A tryptophan flanked by a leucine, a glutamate and a histidine-bearing loop marks the site on this target, 2-amino-4-hydroxy-6-hydroxymethyldihydropteridine pyrophosphokinase from Hallella bergensis. The binder is a 69-residue minibinder that meets it with two helices. All structures and shifts in binding described here are computed from modelled interfaces, not measured.

Target sequence: MNKYSVILCLGSNVDQADHIDYARRILSERFDNVRLTRNLWTEPVGPSPARYLNCLAAFDTKLSYSDLNSMLKGIEREMGRNAEDKAEHLVKIDIDILKYDHTPYHLQDWERSYVKQLMKEIRGNYNS

Starting binder: SIEALEELAENFLEILGFFLEEIEEVPEEEMSEEEKEEVKAEVILRLLAYYARRAAEEIEEMKEEEEAQ

Computed backbone of the complex, before any changes:
């Protein structure tokens, strides 16, 4: 069974350090050899009331896109995603697939400077 | 604005280059040249669809700004 190269982006705009840290730990527990970038603070996009904290995660998986996406949405729900937060534009955690195998997803996120910056840590192993 | 359209084009080319280079670097044992061409075509089509839509939205915004005086 083949493994697929995956890149995820994580984001939080409320209790950001705690939520990102928890999500990073869950990903490291559920997947093998997860490479995590440092966190970067980013300006909000759209109606967000606060800055985001963001990072990327890269790993290989045997999961299909559909199964991986379902698992990630499960993590979001487990961490307390609810309708009240959505109405207030609060995001405890978003975990989105940027790349699955050789296919890009969430292209609006690929354009963001934090993604461009953090991708250097995943691809080049540069000590920036 | 024209600057926004230029930025869309730059982003398109940058992301496309990233994926095409990665696909080309896959060893032939893992992906044949025919398979690489098929995967590259899928990436090209996905990016073209997204950026054509984004460009159309920007052009429409520019027309609305022009009409608003």
């Amino acid at each position: 069974m083949n493994k697929y190269s995956v890149i995820l982006c994580l984001g939080s705009n409320v209790d950001q350090a705690d939520h990102i840290d928890y999500a990073r730990r869950i990903l490291s527990e559920r997947f093998d050899n997860v490479r995590l970038t440092r966190n970067l603070w980013t300006e909000p996009v759209g109606p967000s009331p606060a800055r985001y904290l963001n990072c990327l995660a890269a790993f290989d998986t045997k999961l299909s896109y559909s199964d991986l996406n379902s698992m990630l949405k499960g993590i979001e729900r487990e961490m307390g995603r609810n309708a009240e937060d959505k109405a207030e534009h609060l995001v405890k955690i978003d975990i989105d697939i940027l790349k699955y195998d050789h296919t890009p997803y969430h292209l609006q996120d690929w354009e963001r400077s934090y993604v461009k910056q953090l991708m250097k840590e995943i691809r080049g192993n540069y000590n920036s | 604005s024209i600057e926004a359209l230029e930025e869309l084009a730059e982003n398109f080319l940058e992301i496309l280059g990233f994926f095409l280079e990665e696909i080309e670097e896959v060893p032939e044992e893992e992906m044949s040249e025919e398979e690489k061409e098929e995967v590259k075509a899928e990436v090209i089509l996905r990016l073209l669809a997204y950026y054509a839509r984004r460009a159309a939205e920007e052009i429409e915004e520019m027309k609305e700004e022009e009409e608003a005086q």

Throughout, Ile7 and every residue numbered above 69 belong to the target; all others are the binder's. The first helix faces Lys99, His102 and Trp110, while the second runs past Pro104, Leu107 and Glu111. Each variant is built on and compared with the template, the best design up to that point.

Due to changing tyrosine 50 to leucine and arginine 54 to leucine, the predicted interaction is severely undermined. Both leucines still touch the target, but neither can replace the polar links: Tyr50's hydrogen bond to the Gln108 backbone and Arg54's salt bridge with Glu111. The Glu14 salt bridge to Lys116 also goes. This polar edge probably needs polar partners, though the two changes cannot be judged separately.

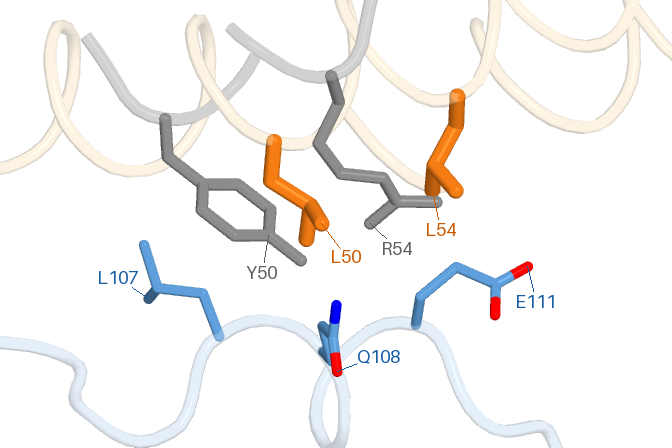
Tyrosine 50 to leucine and arginine 54 to leucine beside Leu107, Gln108 and Glu111, with old side chains gray, new ones orange and target residues blue. Only one of the repeated predictions is pictured each time, with dashes for its possible hydrogen bonds; the text counts only contacts that most of the models share.

Computed for phenylalanine 18 to tyrosine with leucine 47 to alanine: weaker binding to the target. Tyr18 keeps the contacts with Lys99, Met119 and Arg123 but leaves Trp110, and Ala47 hardly reaches Leu107, which the leucine rested against. Thinner hydrophobic packing at either spot could account for the decline.

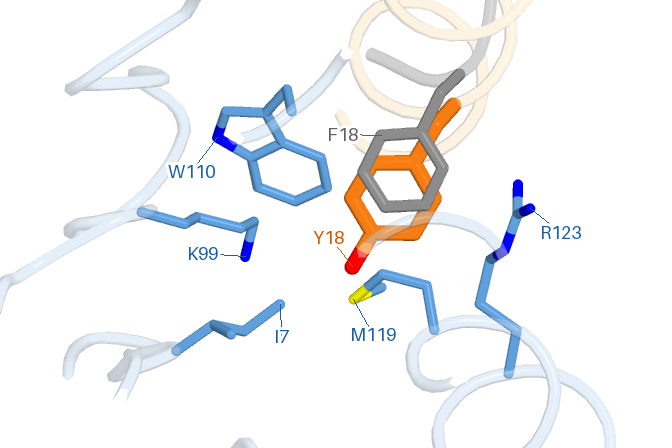
Phenylalanine 18 to tyrosine near Lys99, Trp110, Met119 and Arg123.

The tyrosine 51 to histidine variant is predicted to be inconsequential. Tyr51 lies against Glu111 and hydrogen bonds to it, whereas the shorter histidine makes no lasting contact. Tyr50 picks up packing on Glu111, which may compensate. The hydrogen bond from position 51 appears dispensable.

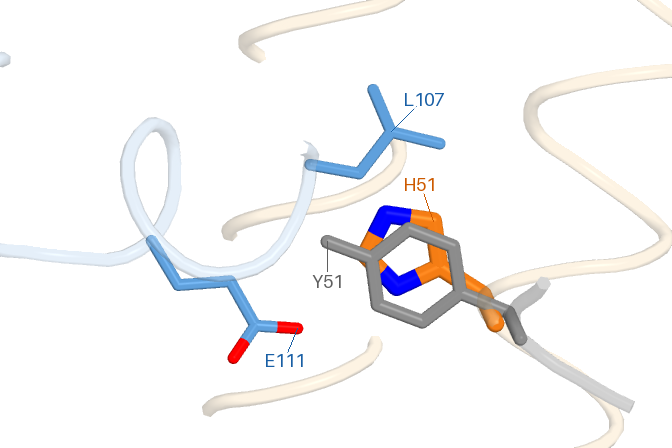
Tyrosine 51 to histidine near Leu107 and Glu111.

With isoleucine 15 to arginine and arginine 46 to leucine, modelled binding deteriorates versus the template. Arg15 retains the contact with Trp110 and adds a hydrogen bond to its backbone, while Leu46 keeps Pro104 but loses Thr103. The Glu14–Lys116 and Tyr51–Glu111 links disappear as well. One new hydrogen bond seemingly does not pay for these losses, or for bringing a charge into a hydrophobic position.

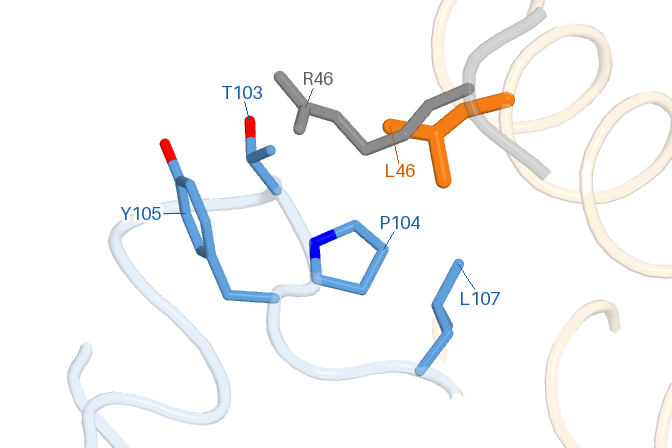
Arginine 46 to leucine near Thr103, Pro104 and Leu107.

Introducing the change glutamate 22 to aspartate raises the binder's predicted affinity. Both acids on this first-helix position form a salt bridge with Lys99 and a hydrogen bond to His102, so the contacts alone do not explain the gain. The shorter side chain may hold the same partners with less flexibility to give up. Asp22 joins the template.

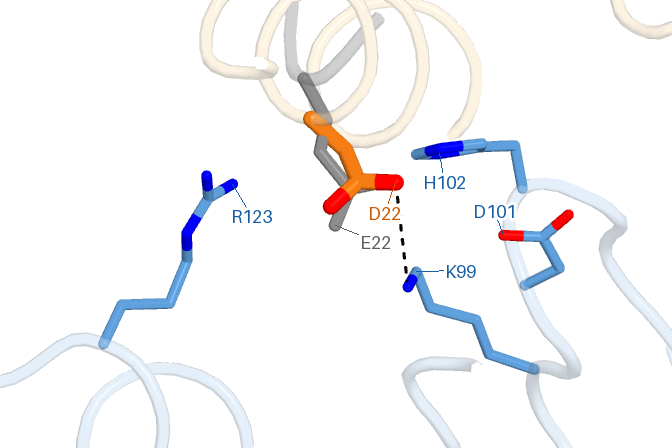
Glutamate 22 to aspartate near Lys99, Asp101 and His102.

After changing aspartate 22 to arginine and arginine 46 to leucine, the modelled interaction is essentially undisturbed. Arg22 abandons Lys99 and His102 and only grazes Ile122 and Arg123. Leu46 again touches just Pro104, and Met31 gains a contact with His102. Why losing a salt bridge costs so little is unclear, but neither Asp22 nor Arg46 looks indispensable. The template stays as it is.

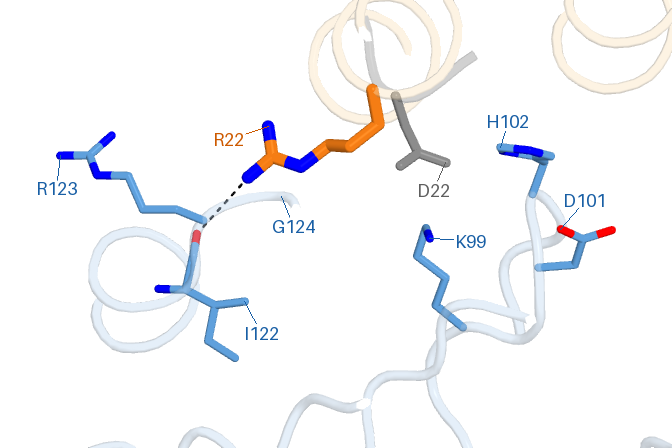
Aspartate 22 to arginine among Lys99, His102, Ile122 and Arg123.

Phenylalanine 19 to valine plus arginine 54 to proline gives weaker computed binding. The Phe19 ring spans Lys99, His102, Thr103, Pro104 and Trp110, but valine reaches only Pro104. Proline gives up the salt bridge with Glu111 and, lacking a backbone amide hydrogen, tends to disrupt a helix. Either change is a plausible cause.

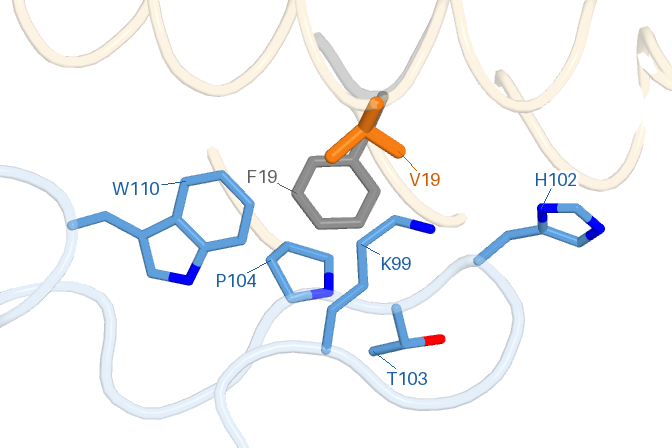
Phenylalanine 19 to valine among Lys99, His102, Thr103, Pro104 and Trp110.

For the variant with alanine 9 to glutamine and asparagine 11 to serine, the predicted verdict is neutral. Position 9 has no stable contact with the target in either form. Asn11 packs against Glu111 and hydrogen bonds to Lys116, whereas serine merely brushes Trp110 and Glu111. Meanwhile Tyr50 takes over from Tyr51 in hydrogen bonding to Glu111. A small polar residue seems tolerable at 11 in this pairing.

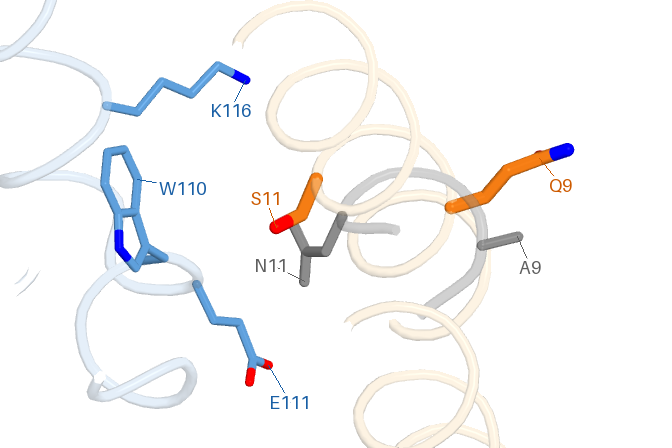
Asparagine 11 to serine and alanine 9 to glutamine, shown with Trp110, Glu111 and Lys116.

With isoleucine 15 to leucine, predicted binding holds steady versus the template. The isoleucine here touches both Leu107 and Trp110, and leucine keeps only the tryptophan. Asn11 loses its bond to Lys116, and Phe18 slips off Lys99 and Met119. An aliphatic group of similar size against Trp110 appears to be enough.

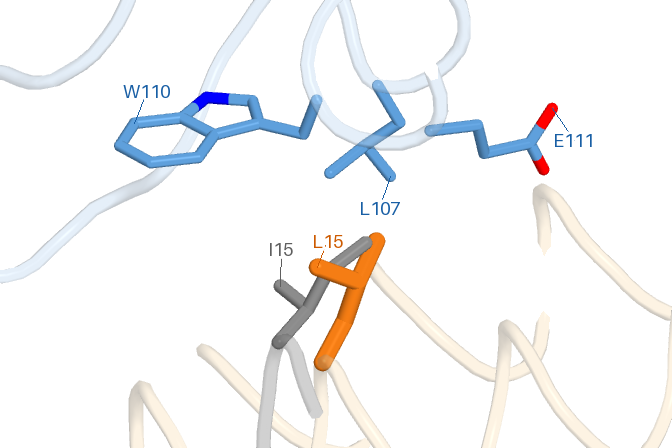
Isoleucine 15 to leucine near Leu107, Trp110 and Glu111.

Introducing phenylalanine 18 to leucine keeps the expected affinity about level. Leucine holds on to Trp110 and Arg123 while giving up Lys99 and Met119. Position 18 therefore does not seem to need an aromatic ring, and hydrophobic cover for Trp110 may matter more than reach.

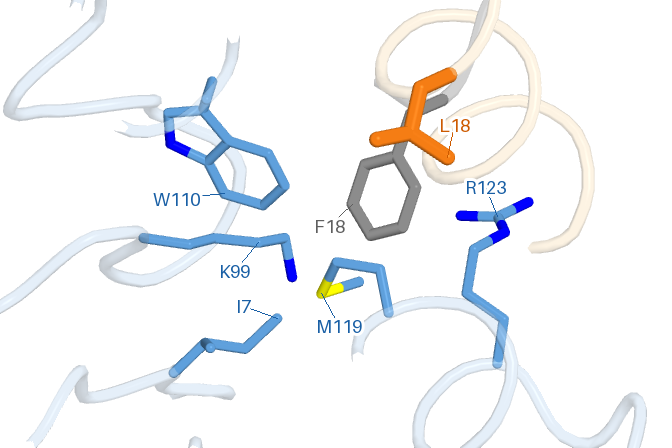
Phenylalanine 18 to leucine near Lys99, Trp110, Met119 and Arg123.

Due to leucine 47 to aspartate, the predicted interaction is badly undermined. The variant cannot be placed on the target with confidence, so its contacts are unknown. Leu47 sits on the second helix against Leu107, where a carboxylate would presumably shed water without finding a polar partner.

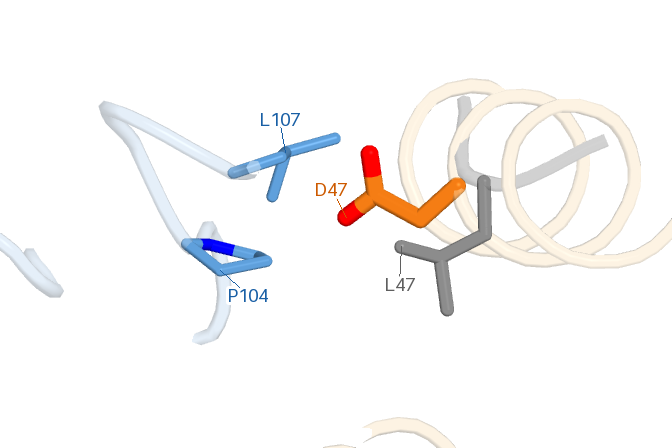
Leucine 47 to aspartate near Pro104 and Leu107.

Computed for leucine 47 to tyrosine: much weaker binding. The ring keeps Leu107 and adds Pro104, yet elsewhere Phe19 loses Thr103, Asn11 stops packing on Glu111, and the Glu14–Lys116 salt bridge breaks. The bulkier residue probably shifts the binder out of its fit, and a new hydrogen bond from Tyr50 to Glu111 does not rescue it.

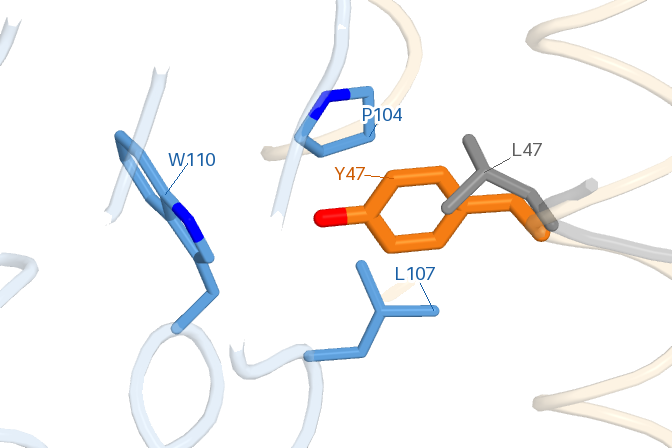
Leucine 47 to tyrosine near Pro104, Leu107 and Trp110.

The variant pairing leucine 47 to phenylalanine with arginine 54 to isoleucine is predicted to be strongly detrimental. Phe47 touches Pro104 and Leu107 as the tyrosine did, with the same losses of packing at Asn11 and Phe19. Ile54 leaves the target, removing the salt bridge with Glu111. The result fits a size limit at 47, although the missing salt bridge may contribute.

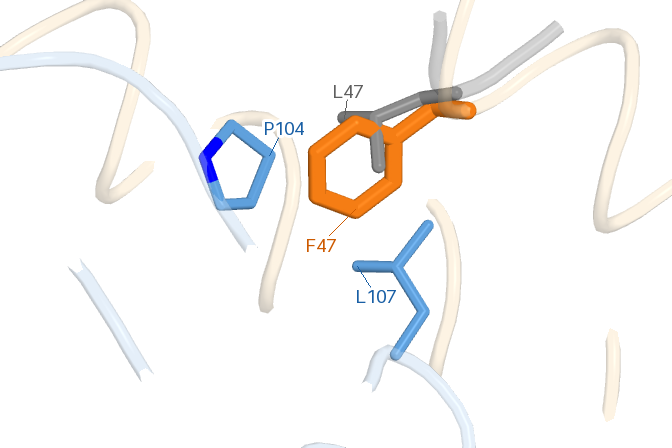
Leucine 47 to phenylalanine near Pro104 and Leu107.

With leucine 45 to glutamine and tyrosine 51 to phenylalanine, modelled binding improves over the template. Neither residue at 45 has a lasting target contact, and glutamine may simply suit that spot better if it is exposed. Phe51 still lies against Glu111 but cannot hydrogen bond to it. Tyr50 now does both, while the Glu14 salt bridge is lost. Similar Tyr50 bonds arise in variants that do not improve, so the source of the gain is uncertain. Both changes enter the template.

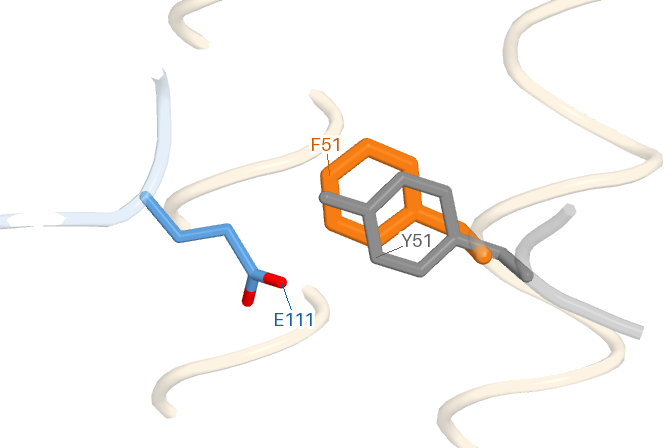
Tyrosine 51 to phenylalanine beside Glu111.

Introducing glutamate 21 to tyrosine sharply lowers the predicted affinity. Glu21, on the first helix, makes no persistent contact with the target, yet the variant has no reliable binding pose. Contacts cannot explain this; a large ring may crowd the edge of the interface, or the lost negative charge may matter.

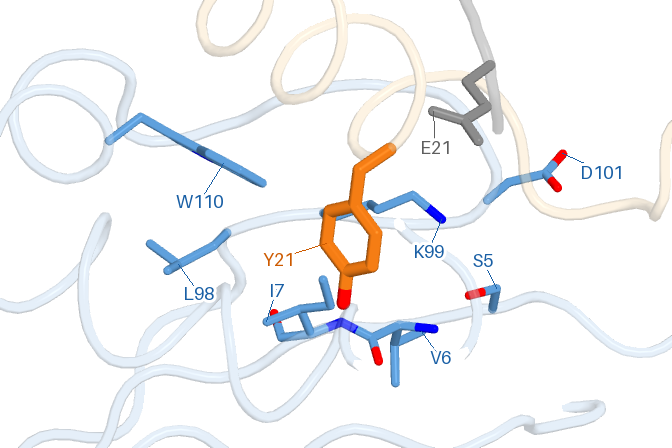
Glutamate 21 to tyrosine, laid onto the earlier design's pose, with Ile7, Lys99, Asp101 and Trp110.

Changing phenylalanine 19 to tyrosine and arginine 46 to tyrosine undermines the computed interaction. Tyr19 touches the same residues as the phenylalanine, Tyr46 trades Thr103 for Leu107 while keeping Pro104, and Glu25 gains a salt bridge with Arg123. These contacts reveal no obvious fault. A poorly accommodated hydroxyl at 19 or excess bulk at 46 could be responsible.

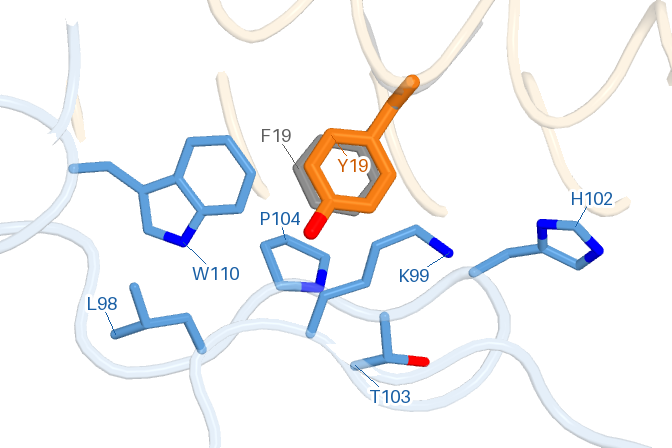
Phenylalanine 19 to tyrosine among Lys99, His102, Thr103, Pro104 and Trp110.

Computed for phenylalanine 19 to tryptophan with arginine 54 to lysine: weaker binding. Trp19 keeps all of its predecessor's partners, Lys54 preserves the salt bridge with Glu111, and Glu14 and Glu25 pair with Lys116 and Arg123. The decline is not evident from these contacts. The indole may fit less well, or lysine may grip the carboxylate less effectively than arginine.

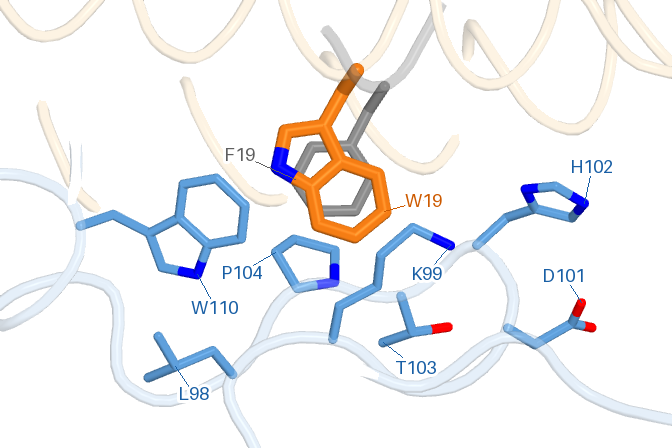
Phenylalanine 19 to tryptophan among Lys99, His102, Thr103, Pro104 and Trp110.

The asparagine 11 to alanine variant is predicted to be highly detrimental. In the current template, Asn11 hydrogen bonds to both Glu111 and Lys116, which a methyl group cannot do, and no dependable pose is found for the variant. Serine was tolerated on an earlier template without such bonds, so polarity at 11 may be what counts, or the position may have grown more important since.

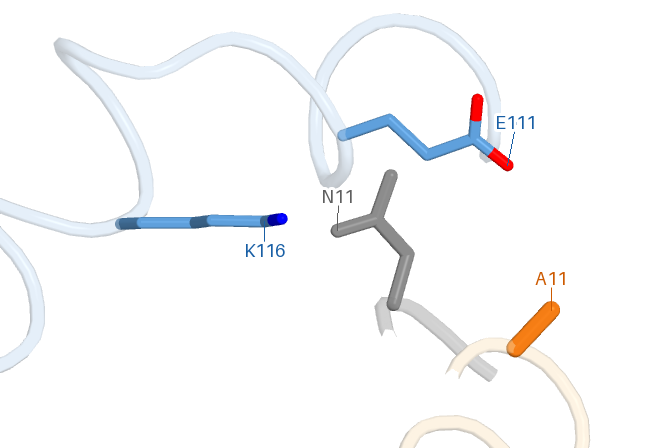
Asparagine 11 to alanine near Glu111 and Lys116.

With valine 39 to lysine and glutamate 66 to alanine, expected binding holds steady. Lys39 keeps the valine's contact with His102 and adds a salt bridge with Asp101, plus hydrogen bonds to the Asp101 backbone and to Thr103. Position 66 stays clear of the target. The new polar links bring no net gain, perhaps because they replace similar bonds to water, and neither change is kept.

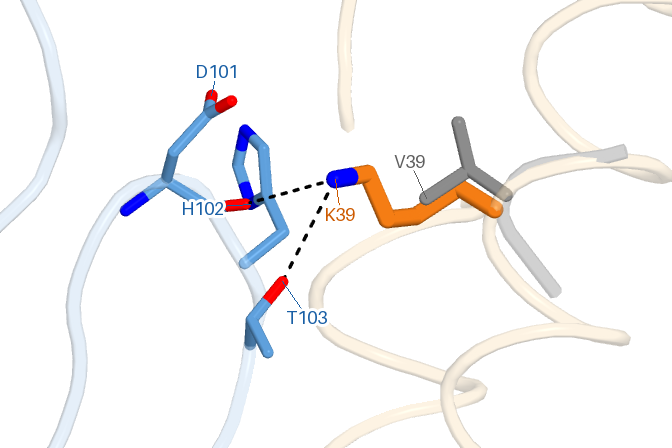
Valine 39 to lysine near Asp101, His102 and Thr103.

The best design overall carries glutamate 22 to aspartate, leucine 45 to glutamine and tyrosine 51 to phenylalanine. It is predicted to bind better than the starting binder, with a confidently modelled interface.

Final binder: SIEALEELAENFLEILGFFLEDIEEVPEEEMSEEEKEEVKAEVIQRLLAYFARRAAEEIEEMKEEEEAQ

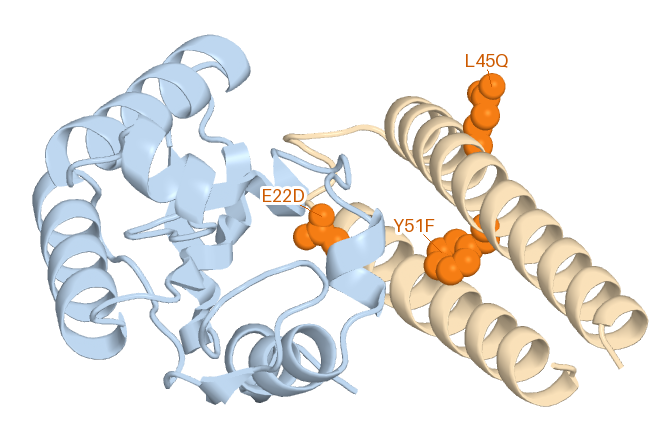
The final complex, with the target pale blue, the binder pale orange and side chains that differ from the start as orange spheres.

For this target, the predictions favor a closely fitted hydrophobic center with polar edges. Leucine at 47, against Leu107, is the clearest preference, since both a charge and an aromatic ring fare very poorly there. Phenylalanine is favored at 19, between the His102 loop and Trp110, though its replacements are only seen alongside other changes. Positions 15 and 18 cover Trp110 with hydrophobic side chains, and leucine serves at either.

Around Glu111 and Lys116, the predictions favor polar Asn11 together with Tyr50 and Arg54, the last two on evidence from paired changes. Position 51 needs no hydroxyl. Aspartate is preferred to glutamate at 22, facing Lys99 and His102, although that salt bridge appears optional. They argue against alanine at 11, tyrosine at 21, stripping the polar groups from 50 and 54 together, and assuming that more bulk or extra contacts will tighten binding.